A binder for this site on a DsrE/DsrF-like family protein from Bradyrhizobium faces a largely polar surface. Helix ends, strands and short loops meet here, mixing charged side chains with small hydrophobic ones and backbone groups. Burying a polar group means stripping it of water, a cost that a well-placed partner has to repay.

The target sequence is: MVYHLSDAKKVNFVLGSIQNHIDGVGGPEHVTIALVIHGPALKAFHRAHANPDISKRVGDFSKDGVELAACGNTMKAQNVTLTDLLPGFANAERGGVVRLAKLQAQGYLYLRP

The starting binder, an antibody Fv, is: VH: EVQLVQSGAEVKKPGASVKVSCEASGYTFTSYLINWVRQATGQGPEWMGWMNPKSGITGYAQKFQGRVTLTGDTSISTAYMELSSLRSEDTAVYYCARQPLLRGGGPRLALDLWGRGTLVTVSS VL: DIVMTQSPSILSASVGDRVTITCRASQTVGYRLAWYQQKPAEAPKLLIYKASKLQSGVPSRFSGSGSGTEFTLTISSLQPDDFGIYYCQQKFLDDINFGQGTKVEIK

Co-folded model of the target and the binder:
């Protein structure tokens, strides 16, 4: 499943939804998840701005094998590189929309909570 | 019977292009991704890219970006791999292999059915 | 790219031996790891997917374990049909990367 996050107000809700999905299937080995972040929501994942709860949850998702993709266009607009983001992110260099399309072409079900 | 049948061996000169075909039978062609993987003698497999036969959307390995083109023709359940600007280091066996869609059943994120391979020899 | 490093490169063993092959990833791949067997002049054959799931039709003497960066393929009792080259493969992001291979040969 691919989760699409762009609204800064929905960061905690989307992270919670991913955790509930993992728990509901009995662990991370039973599900394949990607999180694609673009727009204002990405700022919550800057090292300089991330609160400890977000930092911990992102670290746990990375260890669980969740793909964490940041939109390259948003990174440029916010003047950040991968080293400015929490550990575990990949750069969707051609944009978040292109990454969402490629994930869905591989059979990911799309969800925008 | 579920299988991928590839076109025959090719001999090419440097600078030429090659197009290898891969015909699917015994399963629904549009329900799986087709991946292309090559293997030079004595080497491990090297992934080249994937293609969704229904949508035509592709993902290419960075090493082959700009030289490889993956296509398909759903009317004959056939995938194609074209590699341009051939060099001697492109000499290898080229495999097509299917990958279950994540929505489907089967061994996800893996290549569960392989063609027998197509030897491409690049020599002057 | 994620570099997949297998050890050993060559493993000499006798029929009936328990053999273990290790695969290490340069960064986490979670559980997104598969194992393949390749015999001379053949295409690779899928053995294990998602680190530990046995592919249909594969004998139960094959098992996989691990997560993150370190994975193990085990053959509990080596059979004559099991000699060949074994590869690990990851698909954590869009890319697929294979290990360099481990040859299992007759001692």
């Amino acid at each position: 499943m691919v989760y699409h996050l762009s609204d800064a107000k929905k960061v905690n809700f989307v992270l919670g939804s991913i955790q509930n999905h993992i728990d509901g299937v009995g662990g991370p080995e039973h599900v394949t998840i990607a999180l694609v972040i673009h727009g204002p929501a990405l700022k919550a994942f800057h090292r300089a701005h991330a609160n400890p709860d977000i930092s911990k949850r992102v670290g746990d998702f990375s260890k669980d094998g969740v793909e964490l993709a940041a939109c390259g266009n948003t990174m440029k607009a916010q003047n950040v590189t991968l080293t400015d983001l929490l550990p575990g992110f990949a750069n969707a260099e051609r944009g978040g929309v292109v990454r969402l399309a490629k994930l869905q072409a591989q059979g990911y079900l799309y969800l925008r909570p | 019977e579920v299988q991928l049948v590839q076109s025959g061996a090719e001999v090419k000169k440097p600078g030429a292009s090659v197009k290898v075909s891969c015909e699917a039978s015994g399963y629904t062609f549009t329900s799986y991704l087709i991946n292309w993987v090559r293997q030079a003698t004595g080497q491990g497999p090297e992934w080249m890219g994937w293609m969704n036969p229904k949508s035509g959307i592709t993902g290419y390995a960075q090493k082959f970006q700009g030289r490889v083109t993956l296509t398909g023709d759903t009317s004959i359940s056939t995938a194609y791999m074209e590699l341009s600007s051939l060099r001697s280091e492109d000499t290898a066996v080229y495999y097509c292999a299917r990958q279950p869609l994540l929505r489907g059943g089967g061994p996800r994120l893996a290549l569960d059915l392989w063609g027998r391979g197509t030897l491409v020899t690049v020599s002057s | 790219d994620i570099v997949m490093t297998q050890s050993p490169s060559i493993l000499s063993a006798s029929v009936g031996d328990r053999v273990t092959i290790t695969c290490r990833a340069s960064q986490t791949v979670g559980y997104r790891l598969a194992w393949y067997q390749q015999k001379p002049a053949e295409a690779p054959k899928l053995l294990i997917y998602k680190a530990s799931k046995l592919q249909s039709g594969v004998p139960s003497r094959f098992s996989g374990s691990g997560s993150g960066t370190e994975f193990t393929l085990t053959i509990s009792s080596l059979q004559p049909d099991d000699f060949g080259i074994y590869y690990c493969q990851q698909k954590f992001l869009d890319d697929i990367n294979f290990g360099q291979g481990t040859k299992v040969e007759i001692k």

All structures here are models, and every verdict on binding is a prediction drawn from them. H: and L: mark the binder's heavy and light chains, and residues without a prefix belong to the target. Numbering runs sequentially along each chain.

In the starting model, the heavy chain gathers around the helix end at K102, A105 and Q106 and the loop that follows. The light chain reaches from E29 across G65 to R99. Each trial modifies the running best, initially this design.

The first trial, H:L102P + L:D94E, is predicted to weaken binding. In CDR-H3, H:L102 packs against T32, G107 and Y108 and shares a backbone hydrogen bond with Q106. In CDR-L3, L:D94 forms a salt bridge with R99 and a hydrogen bond with Q106. The variant has no reliable pose. Proline lacks a backbone NH and restricts the loop's shape, so it may disturb the pairing with Q106, but the changes are not tested separately.

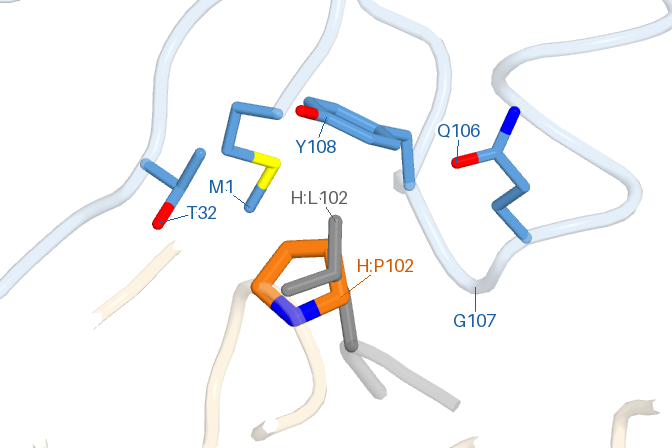
H:L102P beside T32, Q106, G107 and Y108, with the old side chain gray, the new one orange and target residues blue. Dashes in these pictures mark polar contacts in a single prediction; the text goes by what most predictions agree on, which may be fewer bonds.

With H:L33H + L:R32T, predicted affinity is far lower. H:L33 in CDR-H1 rests against Q106, while L:R32 in CDR-L1 hydrogen-bonds to Y108 and the backbones of I33 and G65. Histidine is more polar than leucine, and threonine is short and branched, so either might fit poorly. The model cannot place this variant with confidence, leaving the cause open.

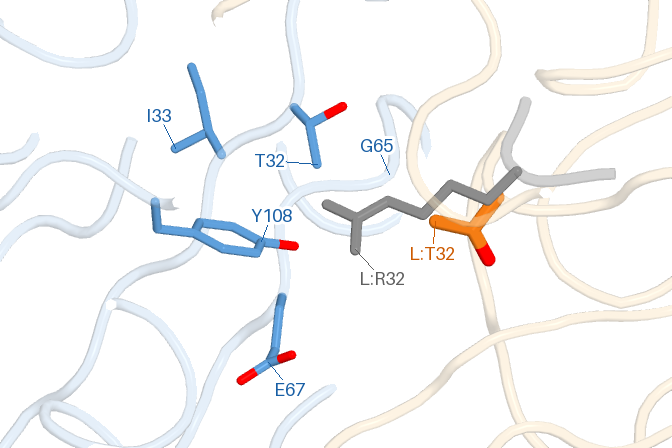
L:R32T with target residues T32, I33, G65, E67 and Y108.

H:T58K + H:G59L, in CDR-H2, is predicted to weaken binding. Both original residues only graze K102. Afterwards, the backbone of H:K58 hydrogen-bonds to it and H:L59 packs against it. L:Y31 also picks up D64, while L:D94 loses its bond to Q106. These contacts do not explain the decline, though replacing a flexible glycine could strain the loop.

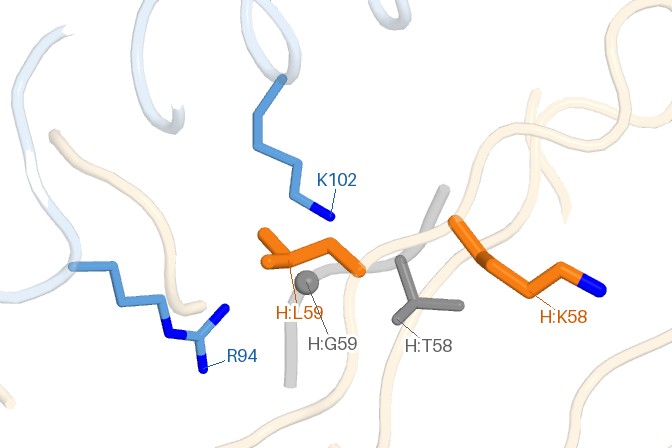
H:T58K + H:G59L near R94 and K102.

Predicted affinity falls steeply with H:W50K + H:N52F, also in CDR-H2. H:W50 lays its broad ring against K102, A105 and Q106, and H:N52 hydrogen-bonds to the backbone of A105. No dependable pose emerges after the change. Plausibly, lysine replaces a packing surface with a positive charge near K102, while phenylalanine crowds the helix end.

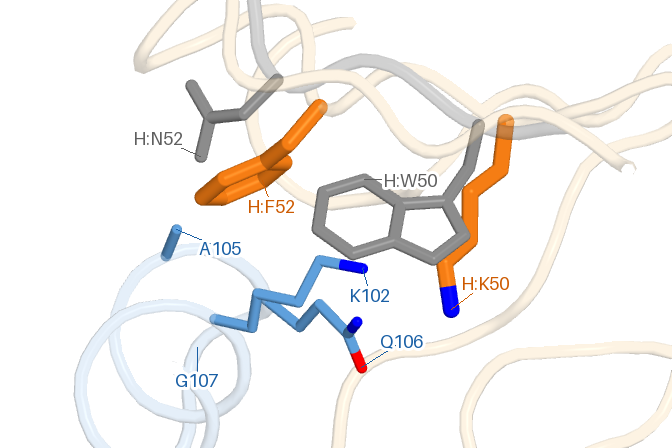
H:W50K + H:N52F alongside K102, A105, Q106 and G107.

H:R103I + L:F92I leaves predicted affinity about the same. In CDR-H3, H:R103 pairs backbone to backbone with G107 and packs against G107 and L109, whereas isoleucine keeps no stable contact. In CDR-L3, position 92 trades G65 and V66 for A90. The pose shifts: H:N52 switches to the backbone of Q106, H:L101 gains T32 and Y108, H:L33 leaves Q106, and H:L102 leaves T32. Gains and losses seem to cancel, and the starting design remains the running best.

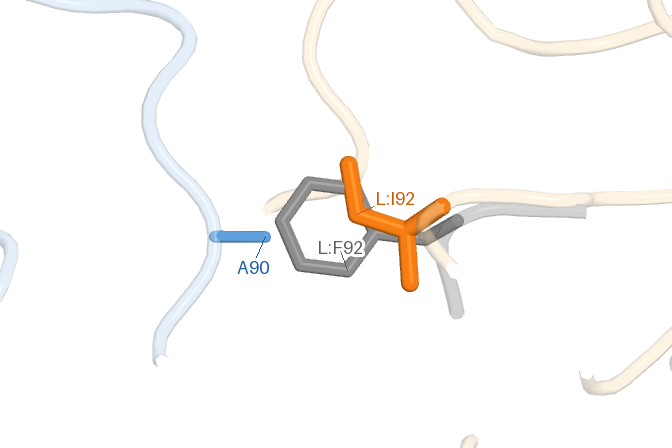
L:F92I near A90, with the old binder overlaid on the new pose.

H:N52G + H:L109T + L:F92Y gives lower predicted affinity. Glycine removes the side chain that bonds to A105, threonine shortens a CDR-H3 residue that brushes T32, and tyrosine adds a hydroxyl to the ring lying against G65 and V66. That hydroxyl might be buried without a partner, but the pose is too uncertain to single out any change.

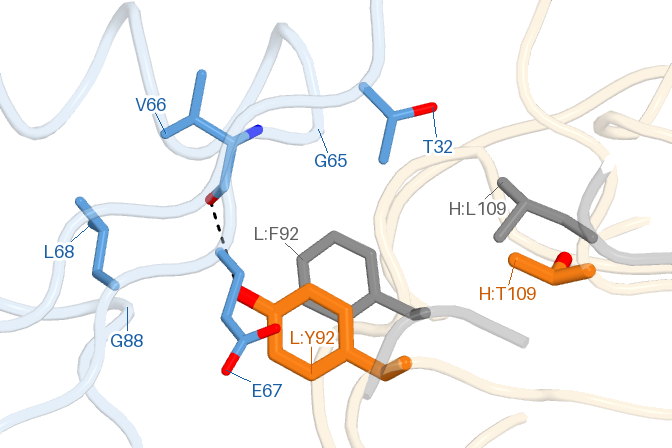
L:F92Y + H:L109T with target residues including T32, G65 and V66.

H:N52S + H:R103Y + L:V29I is predicted to strengthen binding and becomes the running best. Serine gives up the hydrogen bond to A105 and only skims it. H:Y103 still packs on G107 but loses the backbone bond and the contact with L109. Position 29 in CDR-L1 has no lasting target contact in either form. The visible gain is a salt bridge from L:D94 to K102, which may help, though no single change can be credited.

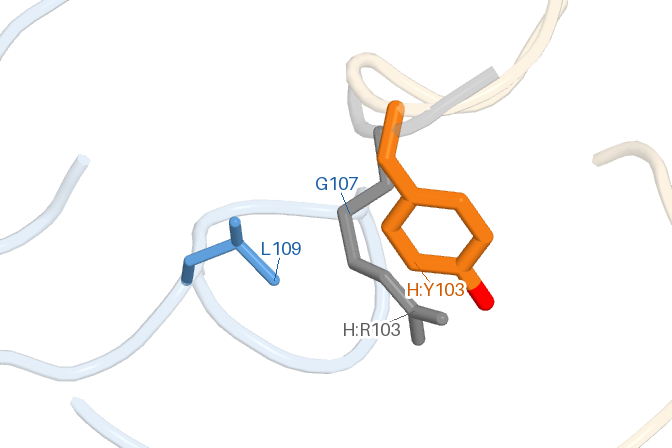
H:R103Y next to G107 and L109.

Predicted affinity rises with H:L102V + L:L93F, and both changes are carried forward. Valine keeps leucine's packing and its backbone bond to Q106. In CDR-L3, phenylalanine covers E67 and A90 as leucine did. H:Y103 now pairs with the G107 backbone and reaches L109, while L:D94 loses its bridge to K102. The compact valine may let CDR-H3 settle better, or the larger ring may cover the target's strands more fully.

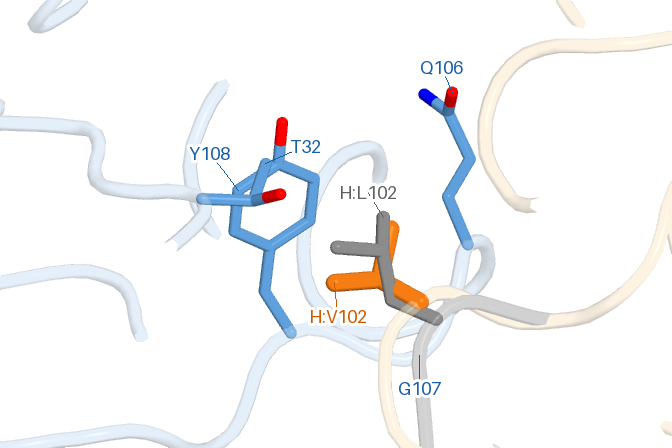
H:L102V among T32, Q106, G107 and Y108.

L:R32N, on its own, is predicted to strengthen binding and joins the running best. Asparagine keeps the hydrogen bond to the G65 backbone and drops those to I33 and Y108. H:L109 now packs on T32, and L:K50 in CDR-L2 moves its backbone partner from E29 to V31 while packing against E29. L:F92 loses G65, and L:D94 loses Q106. A short, neutral amide may reach G65 without the cost of burying a long, charged side chain. This also suggests that losing arginine's contacts does not by itself explain the outcome of H:L33H + L:R32T.

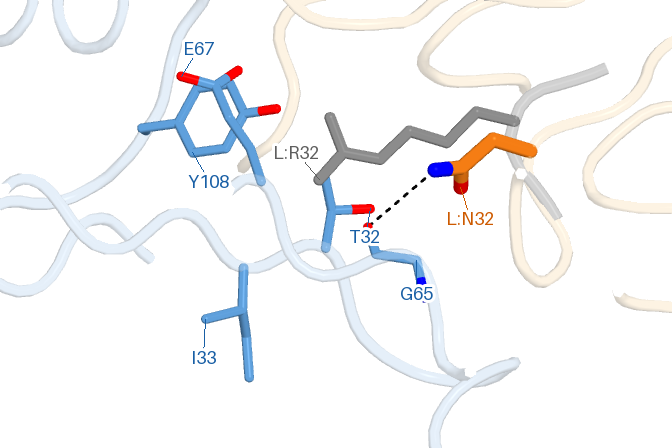
L:R32N with T32, I33, G65, E67 and Y108.

H:Y103H makes no appreciable difference to predicted affinity and is not kept. Histidine preserves the backbone bond to G107 and the packing on G107 and L109, so tyrosine's larger ring and hydroxyl appear dispensable.

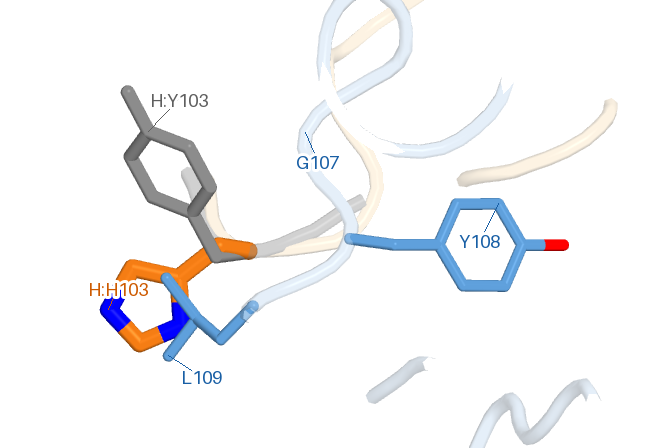
H:Y103H beside G107, Y108 and L109.

For H:T58K + H:Y103H, predicted binding is essentially unchanged, and the running best stands. H:K58 stays at the fringe of K102, like threonine. Histidine adds a hydrogen bond to the G107 backbone without evident benefit. Since lysine is tolerated here, H:G59L becomes the likelier cause of the earlier decline in CDR-H2, although the background differs.

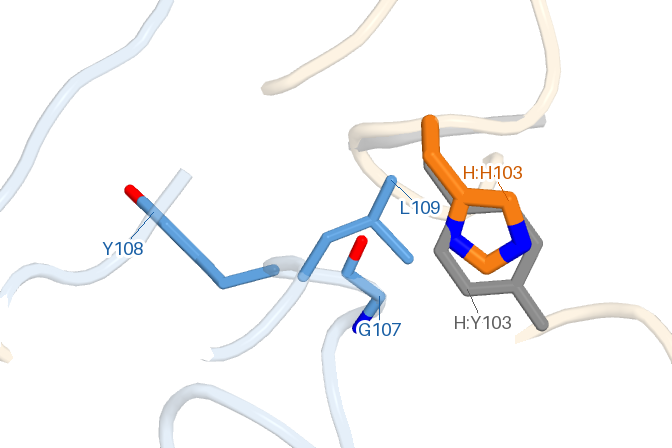
H:Y103H and the target loop of G107, Y108 and L109.

H:L109W + L:K53L is predicted to weaken binding. Tryptophan packs on T32 just as leucine does. In CDR-L2, L:K53 lies at the edge of E29 and H30, and its replacement holds no contact. L:N32 also loses its bond to G65. The bulky ring may displace its neighbors, or removing a positive charge near E29 may cost some attraction.

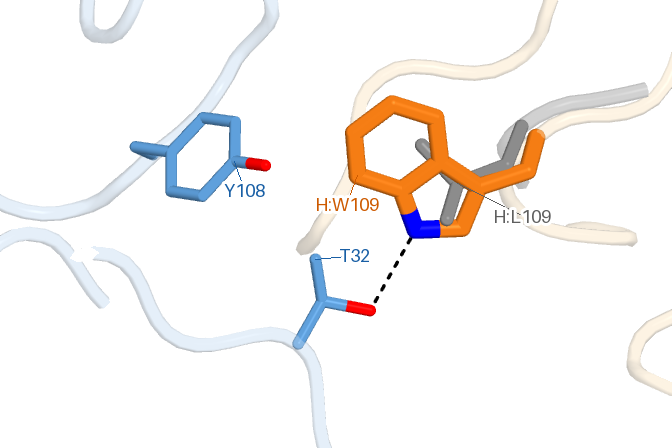
H:L109W near T32 and Y108.

With H:Y103N + H:R108P, both in CDR-H3, predicted affinity is higher, and the pair enters the running best. Asparagine retains tyrosine's contacts with G107 and L109. H:R108 only brushes H30 and T32, and proline brushes T32 alone. L:K50 gains a hydrogen bond to T32 and stops packing on E29, whose backbone now bonds to L:K53. Proline may stiffen the loop, and removing arginine may make room for these lysines, but neither change is isolated.

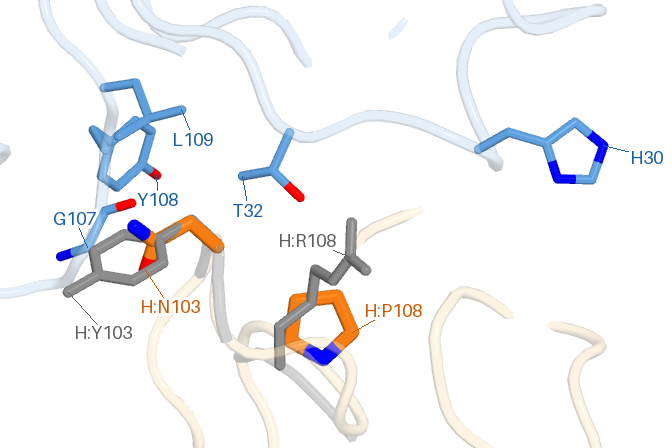
H:Y103N + H:R108P with H30, T32, G107, Y108 and L109.

H:V102I + L:D94E leaves predicted affinity roughly level and is set aside. Isoleucine keeps valine's contacts and adds G107, which H:L101 loses. L:D94, by now bridging both R99 and K102, gives way to a glutamate that only grazes R99, while L:F93 gains N91. Packing may offset the lost salt bridges. Glutamate's tolerance here points toward proline as the problem in the first trial.

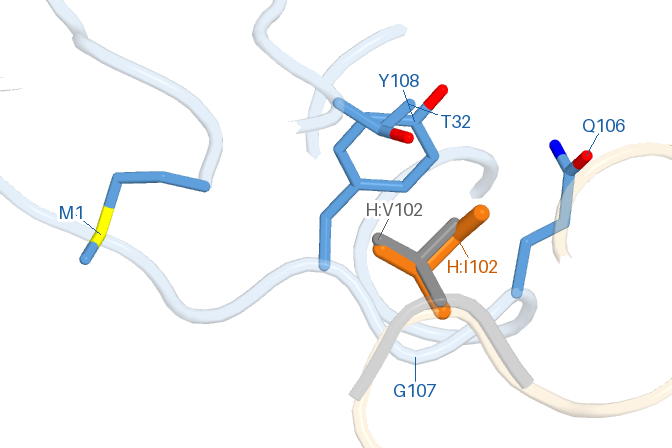
H:V102I beside T32, Q106, G107 and Y108.

The best design overall is the one produced by H:Y103N + H:R108P. Relative to the start, it carries H:N52S + H:L102V + H:R103N + H:R108P + L:V29I + L:R32N + L:L93F. Its predicted affinity is far higher, and its interface is modeled with confidence.

Its sequence is: VH: EVQLVQSGAEVKKPGASVKVSCEASGYTFTSYLINWVRQATGQGPEWMGWMSPKSGITGYAQKFQGRVTLTGDTSISTAYMELSSLRSEDTAVYYCARQPLVNGGGPPLALDLWGRGTLVTVSS VL: DIVMTQSPSILSASVGDRVTITCRASQTIGYNLAWYQQKPAEAPKLLIYKASKLQSGVPSRFSGSGSGTEFTLTISSLQPDDFGIYYCQQKFFDDINFGQGTKVEIK

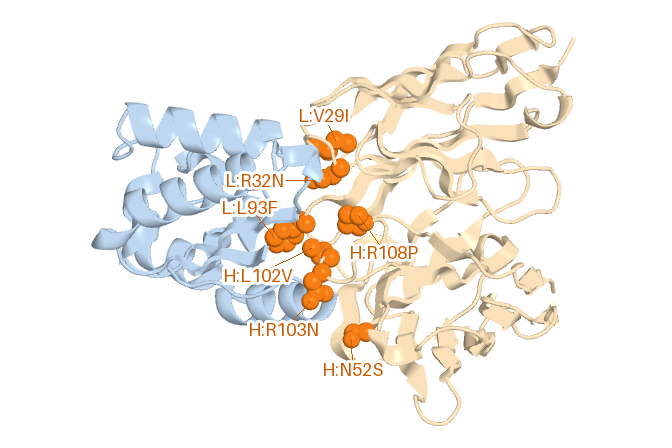
The final complex, with the target pale blue, the binder pale orange and side chains that differ from the start as orange spheres.

The predictions favor a binder that pairs its CDR-H3 backbone with Q106 and G107. That calls for an aliphatic residue at H:102, such as valine or isoleucine, while H:103 accepts asparagine, histidine or tyrosine and H:108 accommodates proline. Hydrophobic side chains supply the packing: H:L33, H:W50, H:I57 and H:L101 around the helix end, H:L109 against T32, and L:F93 over E67, A90, A92 and R99.

On the polar side, the best-supported choice is the short amide of L:N32 facing the G65 backbone. The favored design also places L:K50 and L:K53 along E29 to T32, L:K91 at Q106, and L:D94 by R99 and K102, though those salt bridges may not be essential.

The models argue for avoiding proline at H:102, leucine at H:59, and histidine or lysine in place of H:L33 or H:W50, respectively. They also discourage extra bulk at H:52 or H:109 and loss of the charge at L:53. Each of these warnings comes from combined changes, so each remains tentative.